The target, a bacterial acetyltransferase: MSTKHCSLTGVHEVGRGTYGEPVVRHWKEKPPAKLRVGAYCSFATGVTIFLGGEHNTHWISTYPFCSMLHAKSKGHPKTKGDVVIGNDVWIGSGATIMSGVTIGDGAVIGAEAVVAKDVAPYAIVVGNPACEIRKRFNDDTIVYLLDLKWWDWDEEKVLGAADIFMSGDFDKLKEYANG

The starting binder, a 94-residue miniprotein: GSEKLTEEEVAELIMKKAREHGIEIERTEVDGRIAFKLKTPKGEKLLMLVITKDRKGNPIYVLALENEKGNVLAFREMYKISEIEDYLKEVAEY

Here is the predicted structure of the unmutated complex.
Amino acid sequence: MSTKHCSLTGVHEVGRGTYGEPVVRHWKEKPPAKLRVGAYCSFATGVTIFLGGEHNTHWISTYPFCSMLHAKSKGHPKTKGDVVIGNDVWIGSGATIMSGVTIGDGAVIGAEAVVAKDVAPYAIVVGNPACEIRKRFNDDTIVYLLDLKWWDWDEEKVLGAADIFMSGDFDKLKEYANG
Amino acid sequence: GSEKLTEEEVAELIMKKAREHGIEIERTEVDGRIAFKLKTPKGEKLLMLVITKDRKGNPIYVLALENEKGNVLAFREMYKISEIEDYLKEVAEY
């Protein structure tokens, strides 16, 4: 990601080739959540990632008296934890990622989707709440790609396979990877 | 009032529109989801129907096209029923 659009107080990791300008939101939760993003991800316009902002619905009030009115009690807002986005992930326009979510390698997040639970590798999820509609490839191909981890190749090797990556030709990919 | 179409009604529309355009299509089911076998120039494909909702509760009609190896060749999120006909014609050329 050529941008570092995240809280100045946060620790974020962004892998090689990832691009986009997601808005990352948090409200001084303790402990703070972190955002980690792998390599070669694509963030469309209007993506929002929450690292917190959760309120306790089992308390008498959901209002954050400690934060807004300087009450001495603590505990609002809170987070469900880190957001982890793998490699080769495409996150569509206007999507929202909730705190504590892990998005597996190769996943596709549809436009306007609201992702409140983990997304499996190579899953295509859409809607609100986001639901898996299909995987990108059959199981054998997914296992192959997860073992291959082409996103970890040095940059020259990745670029040498660019035309192969921009095709559906797994035979060529296997031949290239073995060469 | 807008009226929501059931999954069955959308499936019937897909069958009707495909036939109107001469697209060879057969309704089937895969993993509990409504699907369609399509004959295309490059062989038989599987078109999966999923209906989900956007943030405002409006339907999103999703059609995903797979080849015989189970790989998704294309998918489209459509917000209006009228877009389904155009997409059917597009995927029939795969």

The site spans target strand residues I124, V126 and E132 to K135, with neighbouring loops and helices. All structures and binding changes here are computed, not measured. Substituted residues are always the binder's, and the parent sequence is the best design so far.

Problem: Binder T52, on a strand, rests against target G127. What does T52→I do?

Solution: The prediction hardly moves, so the parent sequence stays. Isoleucine reaches target V126 too, without evident benefit.

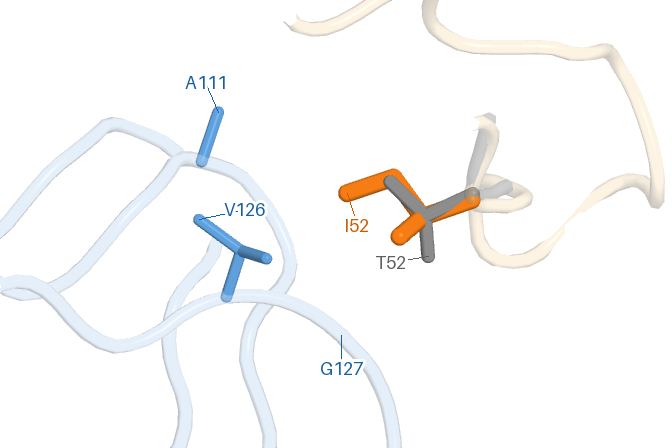
T52→I near target A111, V126 and G127, with the old binder overlaid on the new pose (old side chain gray, new orange, target blue). Each close-up shows one of several predicted models, with close polar atoms joined by dashes; the text counts only contacts that most of the models share.

Problem: Binder loop residue N71 touches target F137 and hydrogen-bonds to the N138 backbone. How does T52→W + N71→L fare?

Solution: The predicted effect is strongly negative, and the variant is dropped. No reliable pose emerges. Tryptophan may be too bulky beside target G127, but either substitution could be responsible.

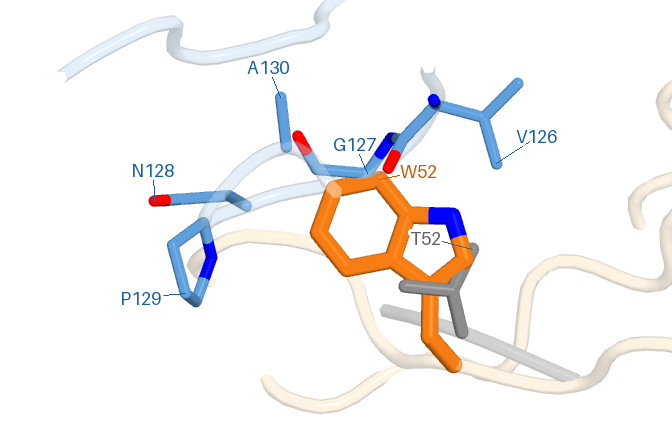
T52→W overlaid on the parent's pose, beside target V126 to A130.

Problem: Binder V30 grazes target R134, while D54 has no steady partner. What follows from V30→Y + D54→N?

Solution: The predicted effect is neutral, and neither is kept. Y30 meets target R134 and N54 meets E112, but binder R55 loses its salt bridge to E112, perhaps offsetting the gains.

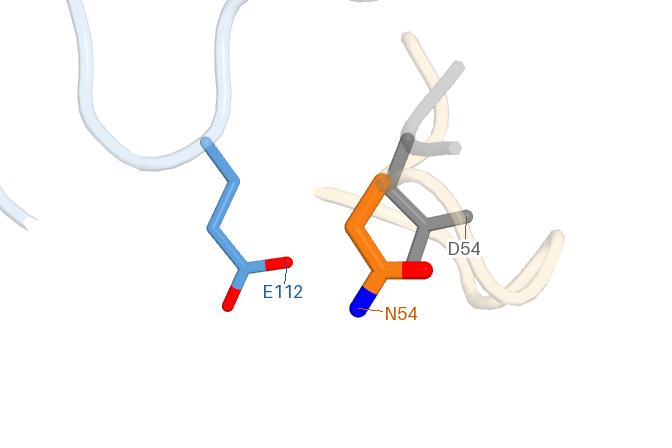
D54→N beside target E112.

Problem: What about N71→Y alone, at the position touching target F137 and N138?

Solution: The predicted effect is positive, and this becomes the parent sequence. Tyrosine lies against target F137, T141 and F170 and hydrogen-bonds to T141. Its ring probably covers a largely nonpolar patch that asparagine could not span.

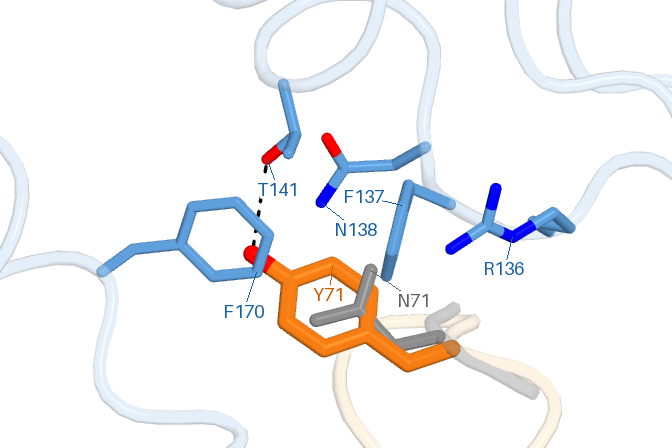
N71→Y among target R136, F137, N138, T141 and F170.

Problem: Binder E66 forms a salt bridge with target R134, and F75 contacts target V108 and I124. What comes of E66→Q + F75→I?

Solution: Predicted binding is about level, so the parent stands. Q66 still hydrogen-bonds to R134, while I75 only brushes target I124 and I133. New contacts elsewhere may compensate.

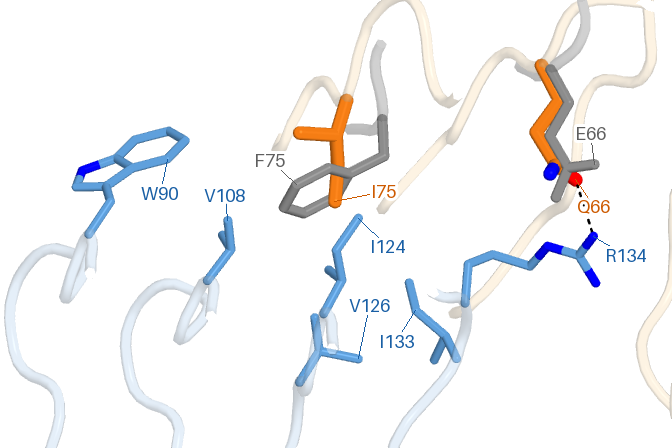
E66→Q + F75→I with target W90, V108, I124, V126, I133 and R134.

Problem: Binder A64, on a strand, makes no lasting target contact. How does A64→L do?

Solution: Its predicted effect is positive, and L64 joins the parent sequence. Leucine reaches target I133 and R134, plausibly filling space that alanine left empty. Binder M48 also gains contact with I133.

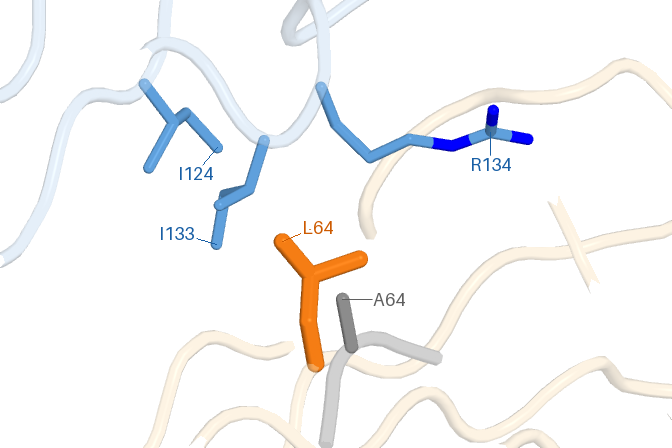
A64→L near target I124, I133 and R134.

Problem: Binder V30 skims target R134, and M48 touches both I133 and R134. What does V30→D + M48→L bring?

Solution: The predicted effect is positive, and both are carried forward. D30 forms a salt bridge with R134 as binder D31 loses its own, and L48 touches only R134. The acid may be better placed, though the two substitutions cannot be separated.

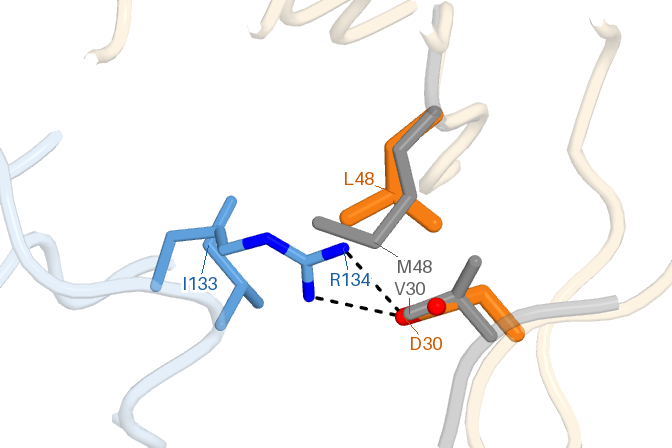
V30→D + M48→L beside target I133 and R134.

Problem: Binder V50 touches target I133, while E77 lies against target G110 and A111, hydrogen-bonding to the A111 backbone. What happens with V50→Y + E77→H?

Solution: A large negative effect is predicted, so both are discarded. H77 keeps those contacts and Y50 adds a hydrogen bond to the I133 backbone, but binder R33 and L64 lose I133. Crowding by tyrosine or loss of the acid could be to blame.

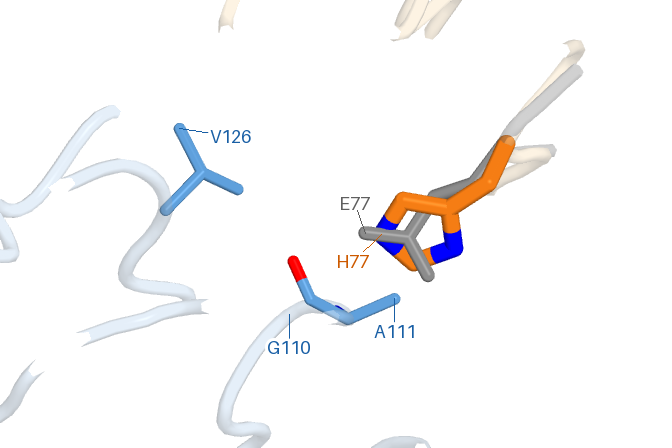
E77→H near target G110, A111 and V126.

Problem: Binder Y71 contacts target F137, N138, T141 and F170, hydrogen-bonding to T141. What is the effect of Y71→F?

Solution: Essentially none is predicted, and tyrosine stays. Phenylalanine keeps the same neighbours without the hydrogen bond, suggesting that the ring matters more than the hydroxyl.

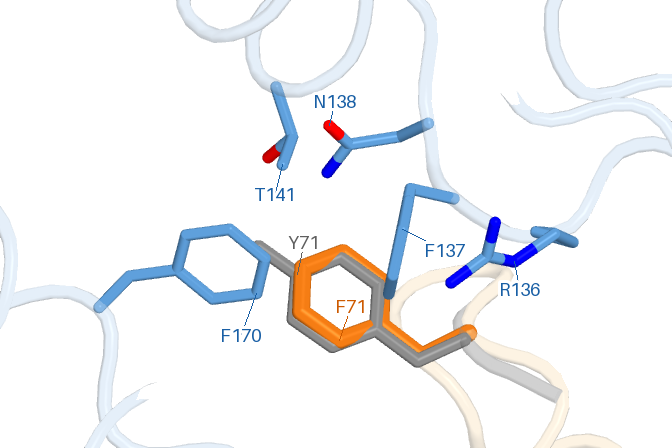
Y71→F among target R136, F137, N138, T141 and F170.

Problem: Binder R55 hydrogen-bonds to the target G94 backbone and pairs with E112, while E66 pairs with target R134. Where does R55→H + E66→V lead?

Solution: The predicted effect is negligible, leaving the parent in place. H55 hydrogen-bonds to E112, and V66 still touches R134. Neither salt bridge appears essential.

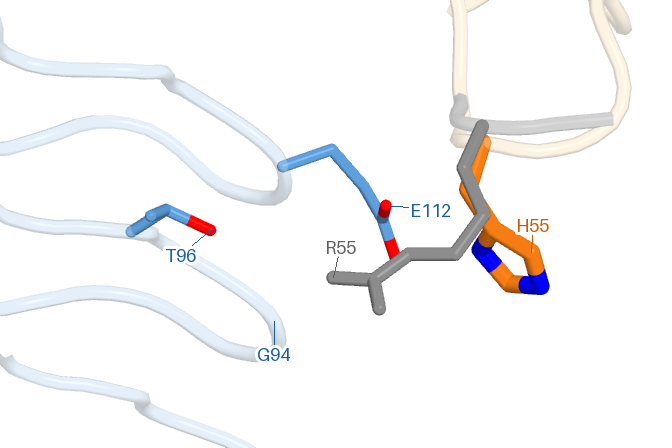
R55→H near target G94, T96 and E112.

Problem: Binder E77 sits against target G110 and hydrogen-bonds to the A111 backbone. What does E77→K do?

Solution: The predicted effect is sharply negative, so glutamate stays. Lysine touches only A111 and loses the hydrogen bond. A carboxylate can accept a bond from a backbone NH, as lysine's amine cannot, which may explain part of the drop.

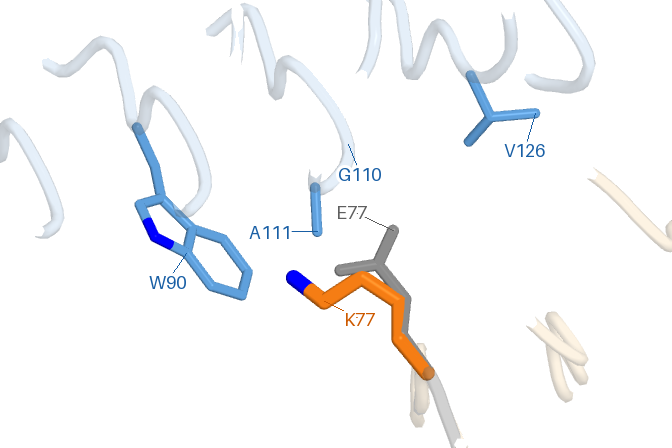
E77→K with target W90, G110, A111 and V126.

Problem: Binder D30 forms a salt bridge with target R134, which binder L46 only grazes. How does D30→G + L46→Y compare?

Solution: Here the predicted effect is negative, and the parent is retained. Neither new residue holds a target contact, and binder K69 loses its backbone bond to target N138. The missing salt bridge is a plausible cause, though untested alone.

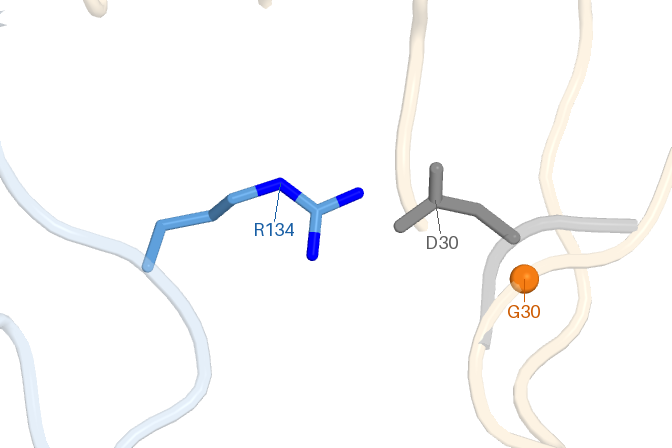
D30→G beside target R134.

Problem: Binder loop residue V72 touches target I124 and R136, with a backbone-to-backbone hydrogen bond to R136. What about V72→F?

Solution: The variant is set aside, its predicted effect strongly negative. Phenylalanine touches the same residues, but the backbone bond disappears, binder K69 loses target N138, and binder Y71 loses F137 and N138. The larger side chain probably pushes the loop out of position.

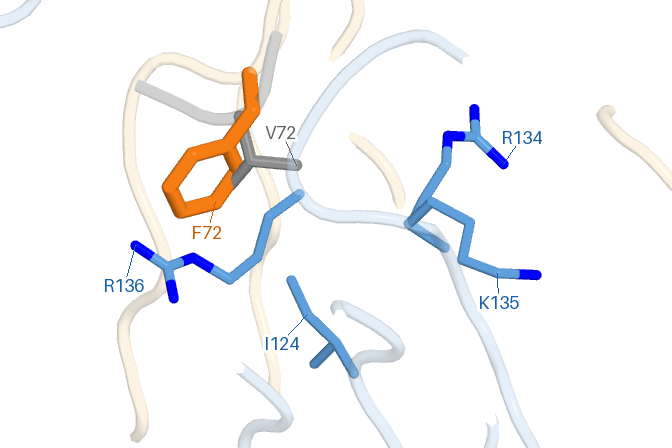
V72→F near target I124, R134, K135 and R136.

Problem: Binder L46 lies at the edge of target R134, and L64 rests on I133 and R134. What results from L46→R + L64→V?

Solution: The predicted effect is negative, and neither is adopted. R46 brings positive charge close to R134, while the shorter V64 hardly reaches either partner. Repulsion and looser packing may both contribute.

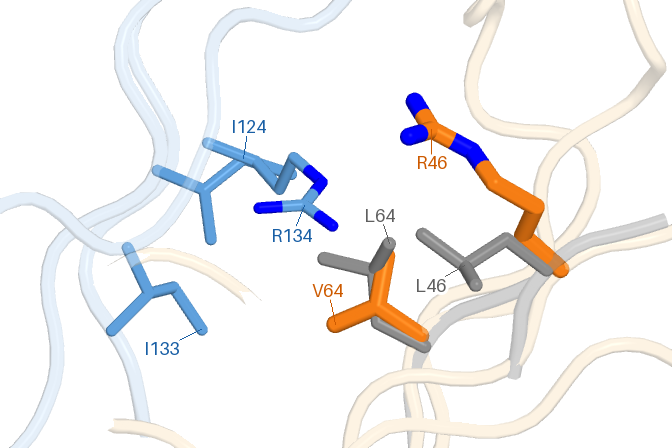
L46→R + L64→V with target I124, I133 and R134.

Problem: Binder L48 touches target R134, and E77 hydrogen-bonds to the target A111 backbone. How does L48→Y + E77→F turn out?

Solution: With a large negative predicted effect, it is not kept. Y48 still meets R134, and F77 contacts target G110, A111 and V126 but makes no hydrogen bond. That loss echoes E77→K, although the bulkier Y48 may share responsibility.

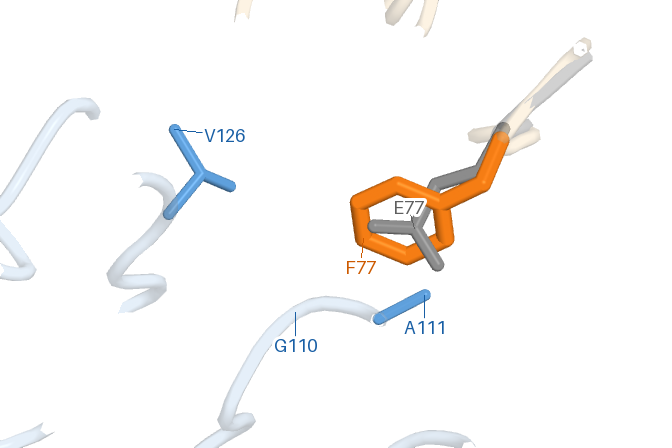
E77→F near target G110, A111 and V126.

Problem: Binder D54 now touches target E112, and Y71 covers the patch around target F137 and F170. What does D54→E + Y71→F do?

Solution: The predicted effect is heavily negative, no dependable pose is found, and the parent stays. Since Y71→F alone was neutral, suspicion falls on D54→E or the combination. A longer acid might bring its charge too close to E112.

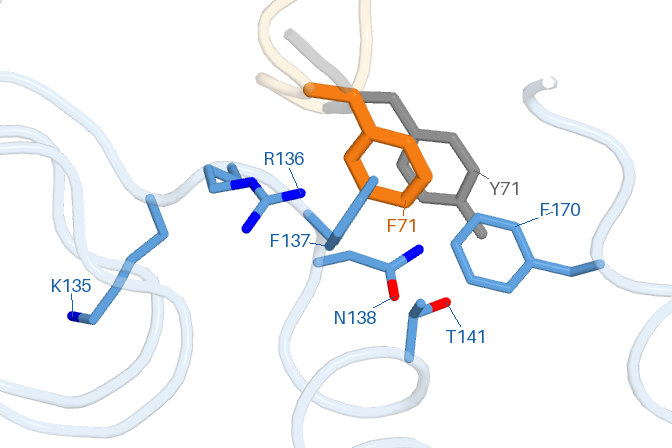
Y71→F overlaid on the parent's pose, with target K135 to N138, T141 and F170.

The best design carries V30→D + M48→L + A64→L + N71→Y and is predicted to bind far better than the start, with a confidently modelled interface.

Its sequence: GSEKLTEEEVAELIMKKAREHGIEIERTEDDGRIAFKLKTPKGEKLLLLVITKDRKGNPIYVLLLENEKGYVLAFREMYKISEIEDYLKEVAEY

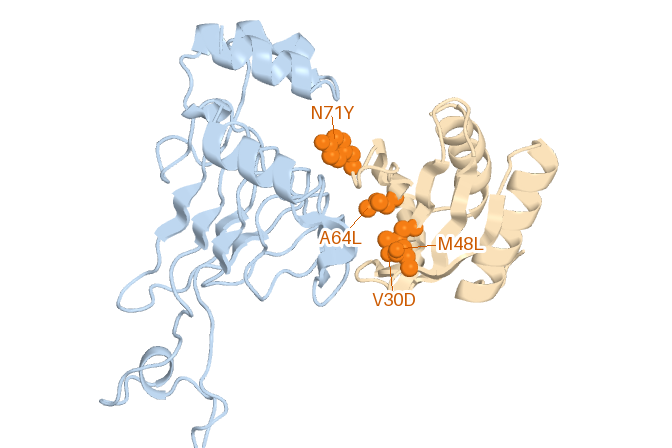
The final complex, with the target pale blue, the binder pale orange and the substituted side chains as orange spheres.

For this target, the predictions favor an aromatic ring at binder position 71, against target F137 and F170, and a compact valine at 72, preserving the backbone bond to target R136. They favor leucine at 64, against target I133 and R134, and aspartate at 30 beside R134, though that was gained only together with leucine at 48. Glutamate at 77, bonded to the target A111 backbone, appears worth keeping, since every variant replacing it scores far worse. Binder positions 55, 66 and 75 seem more tolerant.

The clearest things to avoid are phenylalanine at 72 and lysine at 77. Paired substitutions also caution, less certainly, against bulky aromatics at 48, 50 and 52, positive charge near target R134, and a longer acid at 54 beside target E112.